Replacement trials on a minibinder against a Thorarchaeota CpXC protein

Target, a CpXC domain-containing protein from a Thorarchaeota archaeon (possibly a single domain of it): MPGTTLIEIKCEKCQKIFEAVIIEHIDLAEDGKMAPQVKSGKLNRAVCPQCKKVTYVDRALVVNFEPESLIVLFDPSATTAQAKETLRKEYDTLIHYNEIFEEVGKETEFRVVSELNELRKLIDNYIGNHWLSESEPLLPK

Starting binder, 63 residues: QRLRFEFRRRRLGNGRRGFREIITEFFEHYPDGDAYLRFAYRNGRRGALRRLLQSIFAFVLFQ

Here is the predicted structure of the unmutated complex.
């Protein structure tokens, strides 16, 4: 199951305040079926219960690429090298919380990407490396 | 239509709680999390530990 939270959203059209479930983290090994939705850029779709207006919530997403020992933070707002370095330092603070996390952190690659196309490339490479053994293309042309 | 959130304020410190306090709160909300952490470590389950690290990072990031 992806990692989720509830947030309050105010509909821009009718001003209704409603709750939406937002996906905050995904493990591609456990929830690989979510890959198309992540790649579409429409992962967090919220529909106003009153007026049916669709809103896509732009939210950072933490993606785990097991067994590649890679964690990627996709954050569209982290567009500068300085913003990415700040997020890396916060991750570094977490991995020094205790000795267990330090050991795991030593073997884990962490990346910050801000462009959806960067995330798409990482996911496509992951699927190519880990999916081919169980599937055949249905469209030979 | 896209809606953006400002989540970074919580991690910048001075008017918000620090990372250690937030991580401690994570384990208070999920008391079995510390036991699971130690179980996974004792049994060499590195993928499970990395998933926990991911979950905690997301919790800290979005608080």
């Amino acid at each position: 199951m992806p990692g989720t939270t509830l947030i309050e959203i105010k509909c821009e059209k009718c001003q209704k305040i409603f709750e939406a479930v937002i996906i905050e983290h995904i493990d591609l090994a456990e929830d690989g079926k979510m890959a198309p939705q992540v790649k579409s850029g429409k992962l967090n779709r919220a529909v106003c219960p009153q007026c049916k207006k669709v809103t896509y919530v732009d939210r950072a997403l933490v993606v785990n690429f097991e067994p590649e020992s890679l964690i990627v933070l996709f954050d569209p707002s982290a567009t500068t090298a300085q913003a990415k370095e700040t997020l890396r330092k916060e991750y570094d603070t977490l991995i020094h919380y205790n000795e267990i996390f330090e050991e795991v952190g030593k073997e884990t690659e962490f990346r910050v990407v801000s462009e959806l196309n960067e995330l798409r490339k990482l996911i496509d490479n992951y699927i190519g490396n880990h999916w081919l053994s169980e599937s055949e293309p249905l469209l030979p042309k | 239509q896209r809606l953006r959130f400002e989540f970074r304020r919580r991690r910048l410190g001075n008017g918000r709680r620090g990372f250690r306090e937030i991580i401690t709160e994570f384990f208070e909300h999920y008391p079995d999390g510390d036991a699971y952490l130690r179980f996974a470590y004792r049994n060499g389950r590195r993928g499970a530990l990395r998933r926990l690290l991911q979950s905690i990072f997301a919790f800290v990031l979005f608080q």

The site includes a hydrophobic patch on the target, formed by helix residues Y91, L94, I100, F101 and V104 and strand residues V62, I71, L73 and F110. Acidic residues, including E24, E30, E66, E90, E103 and E107, lie around it. The binder meets this surface with its N-terminal loop and three helices. All structures and binding effects described here are predicted by computation, not measured. Each trial is compared with the parent sequence, meaning the best design up to that point.

Trial 1. R50Y replaces an arginine in binder helix 3 that forms salt bridges with target E66 and E107, hydrogen bonds to S69 and T108, and rests against I71 and V104. The variant is predicted to bind far more weakly than the parent sequence, and it is dropped. No reliable bound structure emerges, so the tyrosine's contacts are unknown. A neutral, rigid ring probably cannot stand in for a flexible cation between two glutamates.

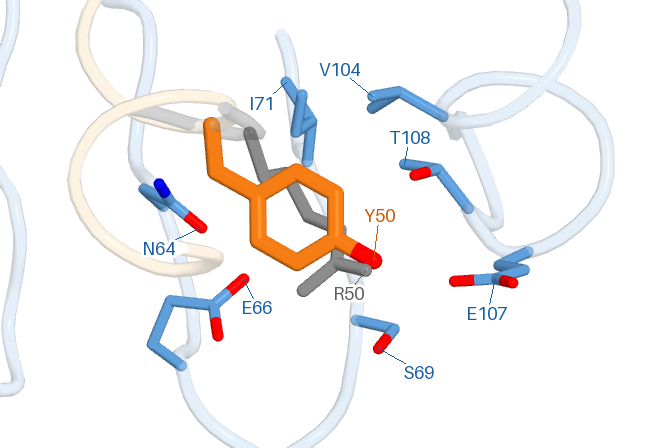
R50Y near target E66, S69, E107 and T108, with the old side chain gray, the new one orange and target residues blue. Here and below, any dashes link polar atoms that lie close in one sampled model; the discussion ignores those that don't recur across predictions.

Trial 2. Q54A shortens a helix 3 residue that contacts target H25, V62 and N64, hydrogen bonding to N64 and to the backbone of I26 and V62. The predicted effect on target engagement is an improvement, and the variant becomes the parent sequence. A54 sits against target I71. Binder L53 also reaches I71, while R50 leaves it and gains a backbone hydrogen bond to target N64. Binder L3 and F5 lose some packing. A small side chain may let the helix seat well enough to outweigh the lost hydrogen bonds.

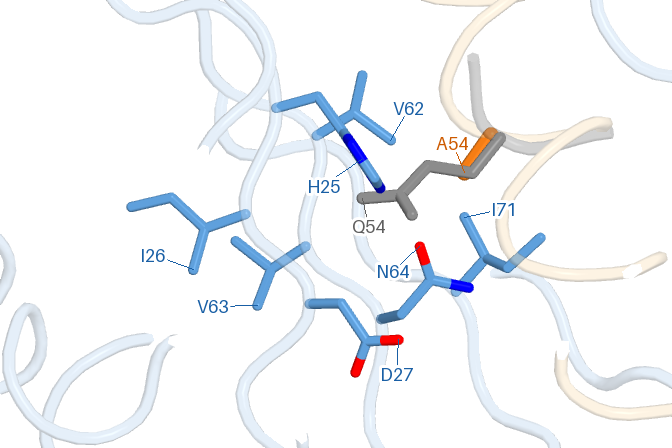
Q54A with target H25, I26, V62, N64 and I71.

Trial 3. F7Y and L61F are made together. In the binder's loop, F7 has a backbone hydrogen bond to target T5, and in helix 3, L61 lies against target L73. The pair leaves the modelled hold on the target about as it was and is not kept. Y7 only grazes target D75, while F61 spreads across A60, L73 and L87. The wider contact brings no net benefit, although the two replacements could mask each other.

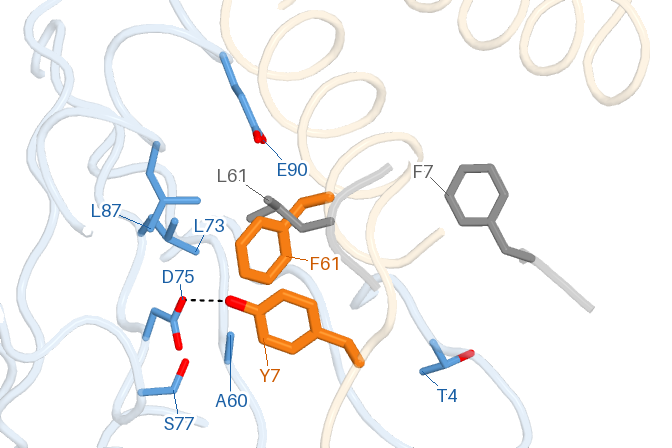
F7Y and L61F with target A60, L73, D75 and L87.

Trial 4. D34R changes a helix 2 residue with no lasting target contact, and F57L changes a helix 3 residue lodged against target L73, E90, Y91, L94 and F110. This variant is predicted to show stronger binding than the parent sequence, and both replacements carry forward. L57 retains Y91, L94 and F110 and adds V62, and binder L61 now meets target E90. R34 merely brushes target Y97. Leucine may fit the hydrophobic patch better, and arginine may suit the acidic surroundings, but their contributions cannot be separated.

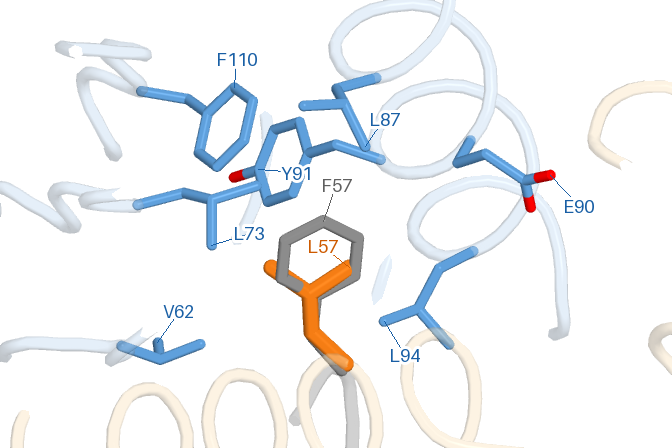
F57L among target V62, L73, Y91, L94 and F110.

Trial 5. I23F enlarges a helix 1 residue that rests on target L94 and Y97. Computed target engagement falls far below that of the parent sequence, and the replacement is discarded. F23 keeps both partners and adds target F101, so the contacts alone do not explain the loss. The ring may crowd binder L37, L53 and I56, which already cover F101.

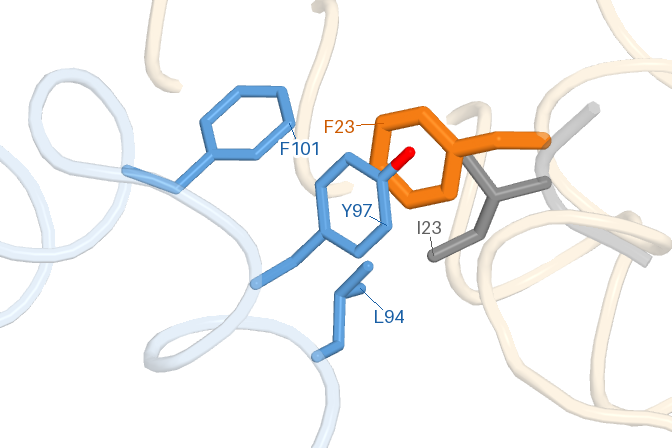
I23F beside target L94, Y97 and F101.

Trial 6. F19M alters a helix 1 residue lying across target E90, T93 and L94. It leaves the predicted hold on the target tighter, and the variant becomes the parent sequence. M19 stays on T93 and L94 but no longer presses against E90. A flexible hydrophobic chain may follow this helix surface better than a ring while leaving the carboxylate more exposed to water.

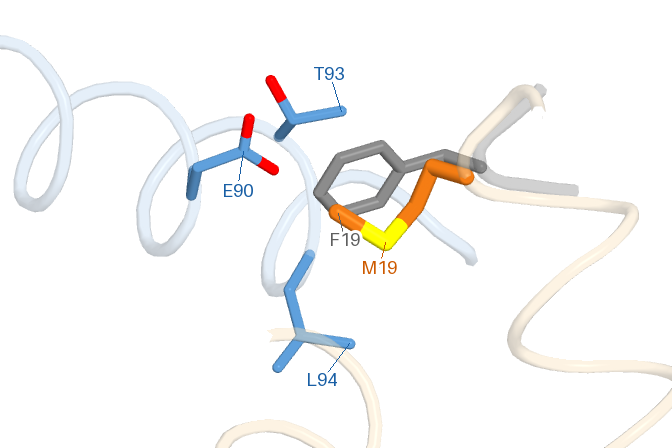
F19M with target E90, T93 and L94.

Trial 7. G47A adds a methyl group in helix 3, where the glycine makes only glancing contact with target E66. The variant is expected to show binding on par with the parent sequence, which stays unchanged. A47 now sits against E66. Alanine generally favors a helix, but a methyl group probably has little to offer a charged neighbor.

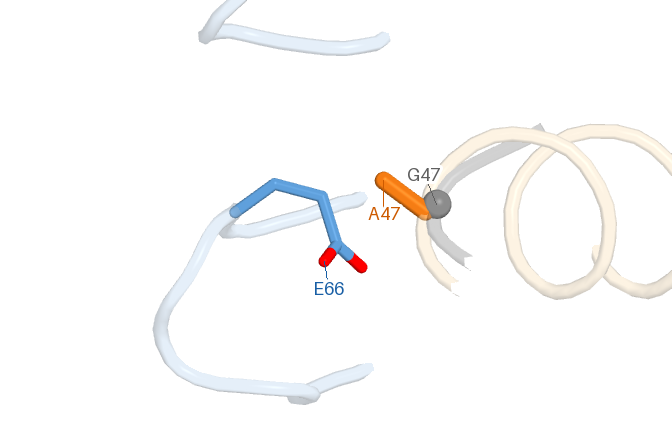
G47A next to target E66.

Trial 8. I22R puts a charge on a helix 1 position with no persistent target contact. Predicted engagement is comparable to that of the parent sequence, so I22 stays. R22 forms a salt bridge with target E90, and binder L61 shifts from target L73 to L87. Binder R16 already pairs with E90 in the parent sequence, so another partner may add little.

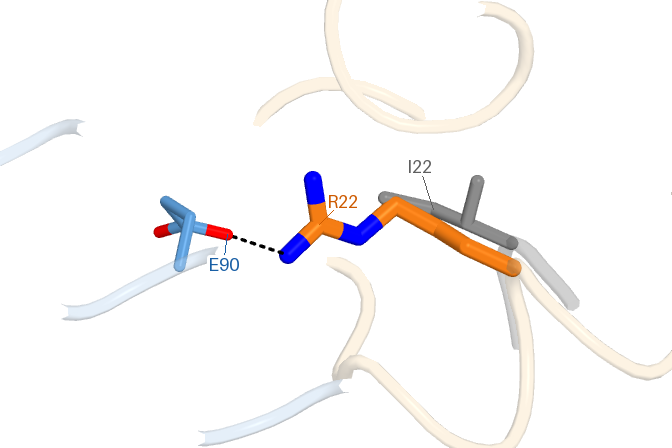
I22R and target E90.

Trial 9. R51K swaps cations in helix 3, where the arginine lies against target D27 and E30 and forms a salt bridge with E30. The modelled hold is essentially unchanged, and the replacement is not adopted. K51 keeps these contacts and adds target H25, while binder S55 loses its hydrogen bond to H25. Either cation seems to serve this acidic spot.

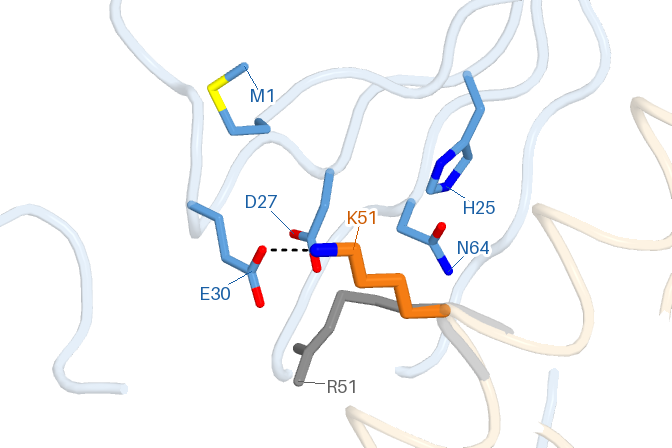
R51K with target H25, D27 and E30.

Trial 10. R16K replaces the loop arginine that forms a salt bridge with target E90. The variant is expected to bind about as well as the parent sequence and is set aside. K16 makes no consistent target contact. That salt bridge therefore appears dispensable, perhaps because water competes well for both charges.

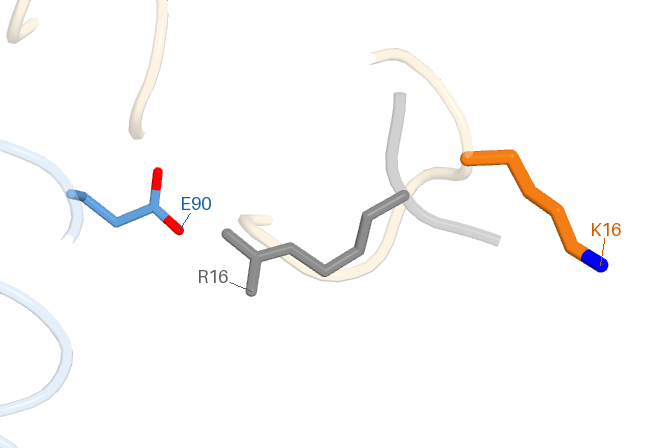
R16K and target E90.

Trial 11. T24D, at a helix 1 position without stable target contact, is combined with G47A, at the helix 3 glycine that skims target E66. Computed engagement matches that of the parent sequence, and neither replacement is kept. D24 hydrogen bonds to target Y97, and A47 again meets E66. Since G47A alone makes little difference, the new hydrogen bond probably contributes little too.

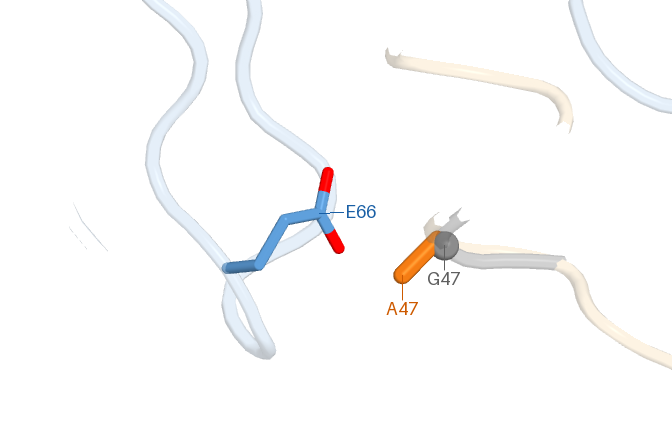
G47A beside target E66, as modelled in the variant that also carries T24D.

Trial 12. F62Q changes a residue at the end of helix 3 that leans on target E24 and R59. The predicted hold remains much as it was, and F62 is retained. Q62 hydrogen bonds to both residues and also contacts target T5. Between these charged partners, polar bonding seems to compensate for the lost ring without improving on it.

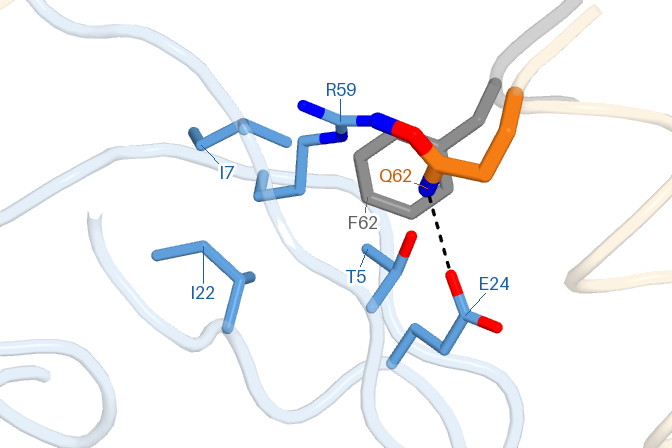
F62Q with target T5, E24 and R59.

Trial 13. F5Y and F59H make two binder phenylalanines more polar. Loop residue F5 lightly touches target E8 and I9, and F59 in helix 3 lightly touches target E24. The variant is predicted to show weaker binding than the parent sequence and is rejected. Y5 has no sustained target contact, and H59 remains at the margin of E24. These small changes do not explain the loss or show which replacement causes it.

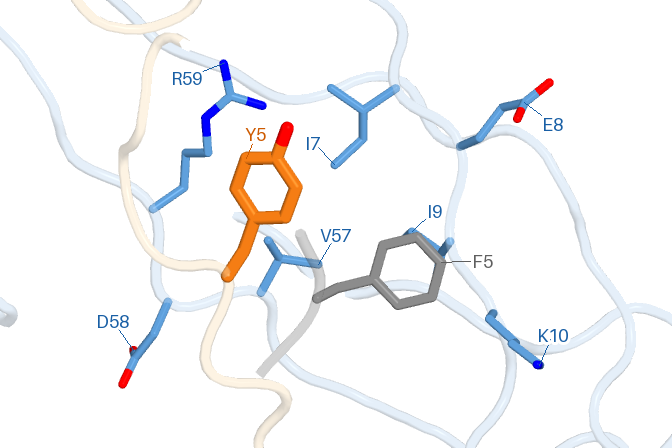
F5Y near target E8, I9 and D58.

Trial 14. F59E changes the same helix 3 phenylalanine, on the fringe of target E24, by itself. Predicted engagement is reduced, so the parent sequence stands. E59 places a negative charge close to E24. Despite some added packing elsewhere, binder Y41 and R46 lose their polar bonds to target E103, and binder R20 loses its hydrogen bond to the Y97 backbone. Repulsion is plausible, but the preceding histidine variant also suffers, so removing the phenylalanine may itself be costly.

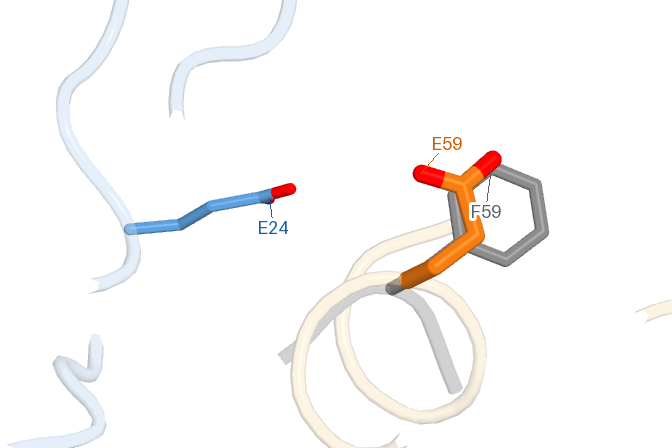
F59E and target E24.

Trial 15. R46W and F62N both lie in helix 3. R46 forms salt bridges with target E103 and E107, and F62 rests on target E24 and R59. Together they leave the computed hold about where it was, and neither carries forward. W46 lies on target E103 and V104, and binder R50 loses its salt bridge with E107. N62 keeps its neighbors and gains hydrogen bonds involving the backbone at target R59 and A60. The new packing and hydrogen bonds may offset the lost charge pairs.

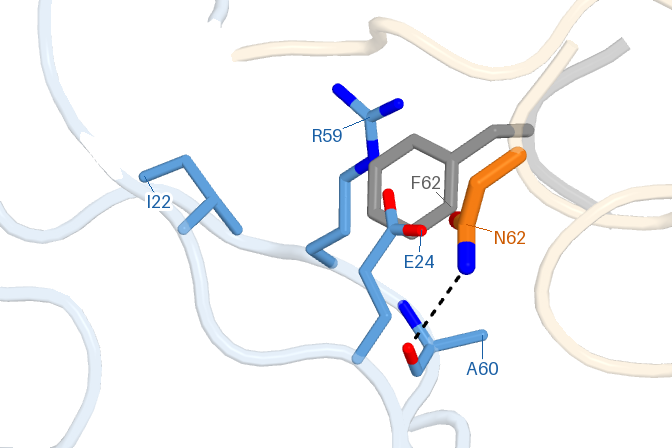
F62N with target E24, R59 and A60.

Trial 16. F5D puts an acid in the binder's loop, where the phenylalanine only skirts target E8 and I9. Binding is expected to be level with the parent sequence, which is kept. D5 forms a salt bridge with target R59 and a backbone hydrogen bond with target D58. The loop apparently accommodates another arrangement without benefit, which suggests that the F5 ring is not essential.

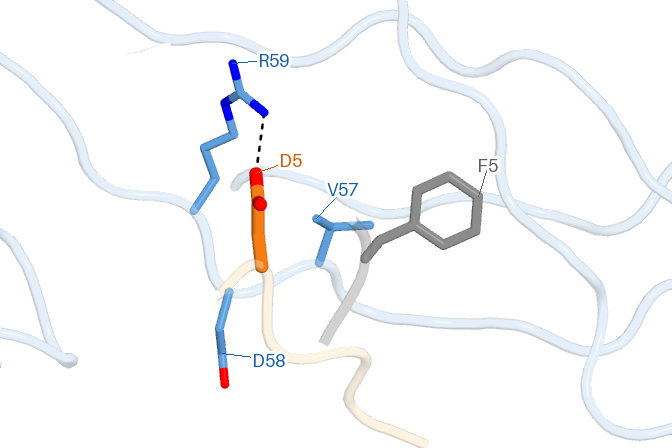
F5D near target V57, D58 and R59, with the old binder superimposed on the new pose.

Trial 17. L61W enlarges the helix 3 leucine that contacts target L73. Modelled engagement is reduced relative to the parent sequence, and the replacement is dropped. W61 reaches target V62, L73, L87 and F110 and hydrogen bonds to E90. However, binder L57 loses target V62 and F110, and binder S55 loses its hydrogen bond to H25. Phenylalanine is tolerated here alongside F7Y, but the larger indole seems to displace a well-fitted neighbor.

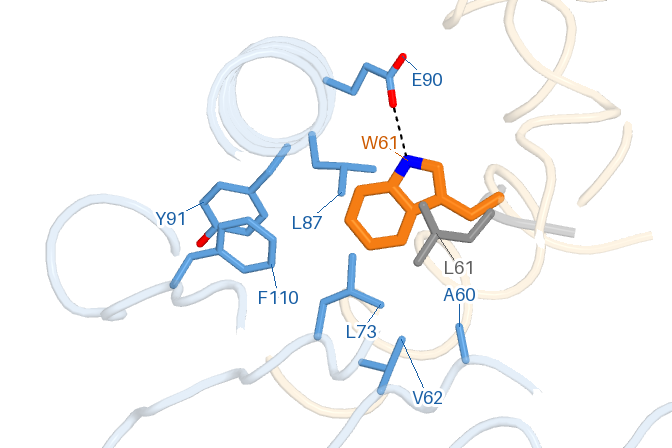
L61W among target V62, L73, L87, E90 and F110.

The best design overall comes from trial 6 and carries F19M, D34R, Q54A and F57L. It is predicted to bind far better than the starting binder, and its interface is modelled with confidence.

Final binder: QRLRFEFRRRRLGNGRRGMREIITEFFEHYPDGRAYLRFAYRNGRRGALRRLLASILAFVLFQ

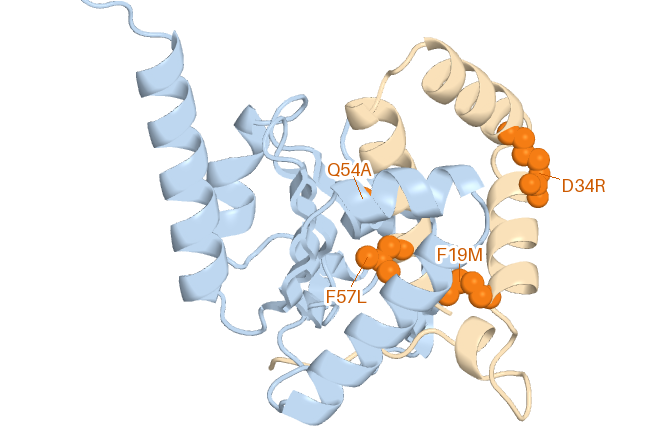
The whole final complex, with the target pale blue, the binder pale orange and side chains that differ from the start shown as orange spheres.

The predictions favor a closely fitted, mainly aliphatic surface over the target's hydrophobic patch. Binder helix 3 supplies most of it through L49, L53, I56, L57 and L61, with a small residue at position 54 against target H25 and I71. Binder M19 and I23 cover target L94 and its neighbors, while L37 and Y41 cover target I100. At the acidic border, the predictions favor keeping binder R50 beside target E66 and E107, and either arginine or lysine serves at position 51. Binder positions 16, 22, 47 and 62 accept the replacements tried, and extra polar bonds around the edge bring no clear predicted gain. The changes to avoid are tyrosine at binder position 50, phenylalanine at 23, tryptophan at 61 and an acid at 59, where phenylalanine remains the safer choice.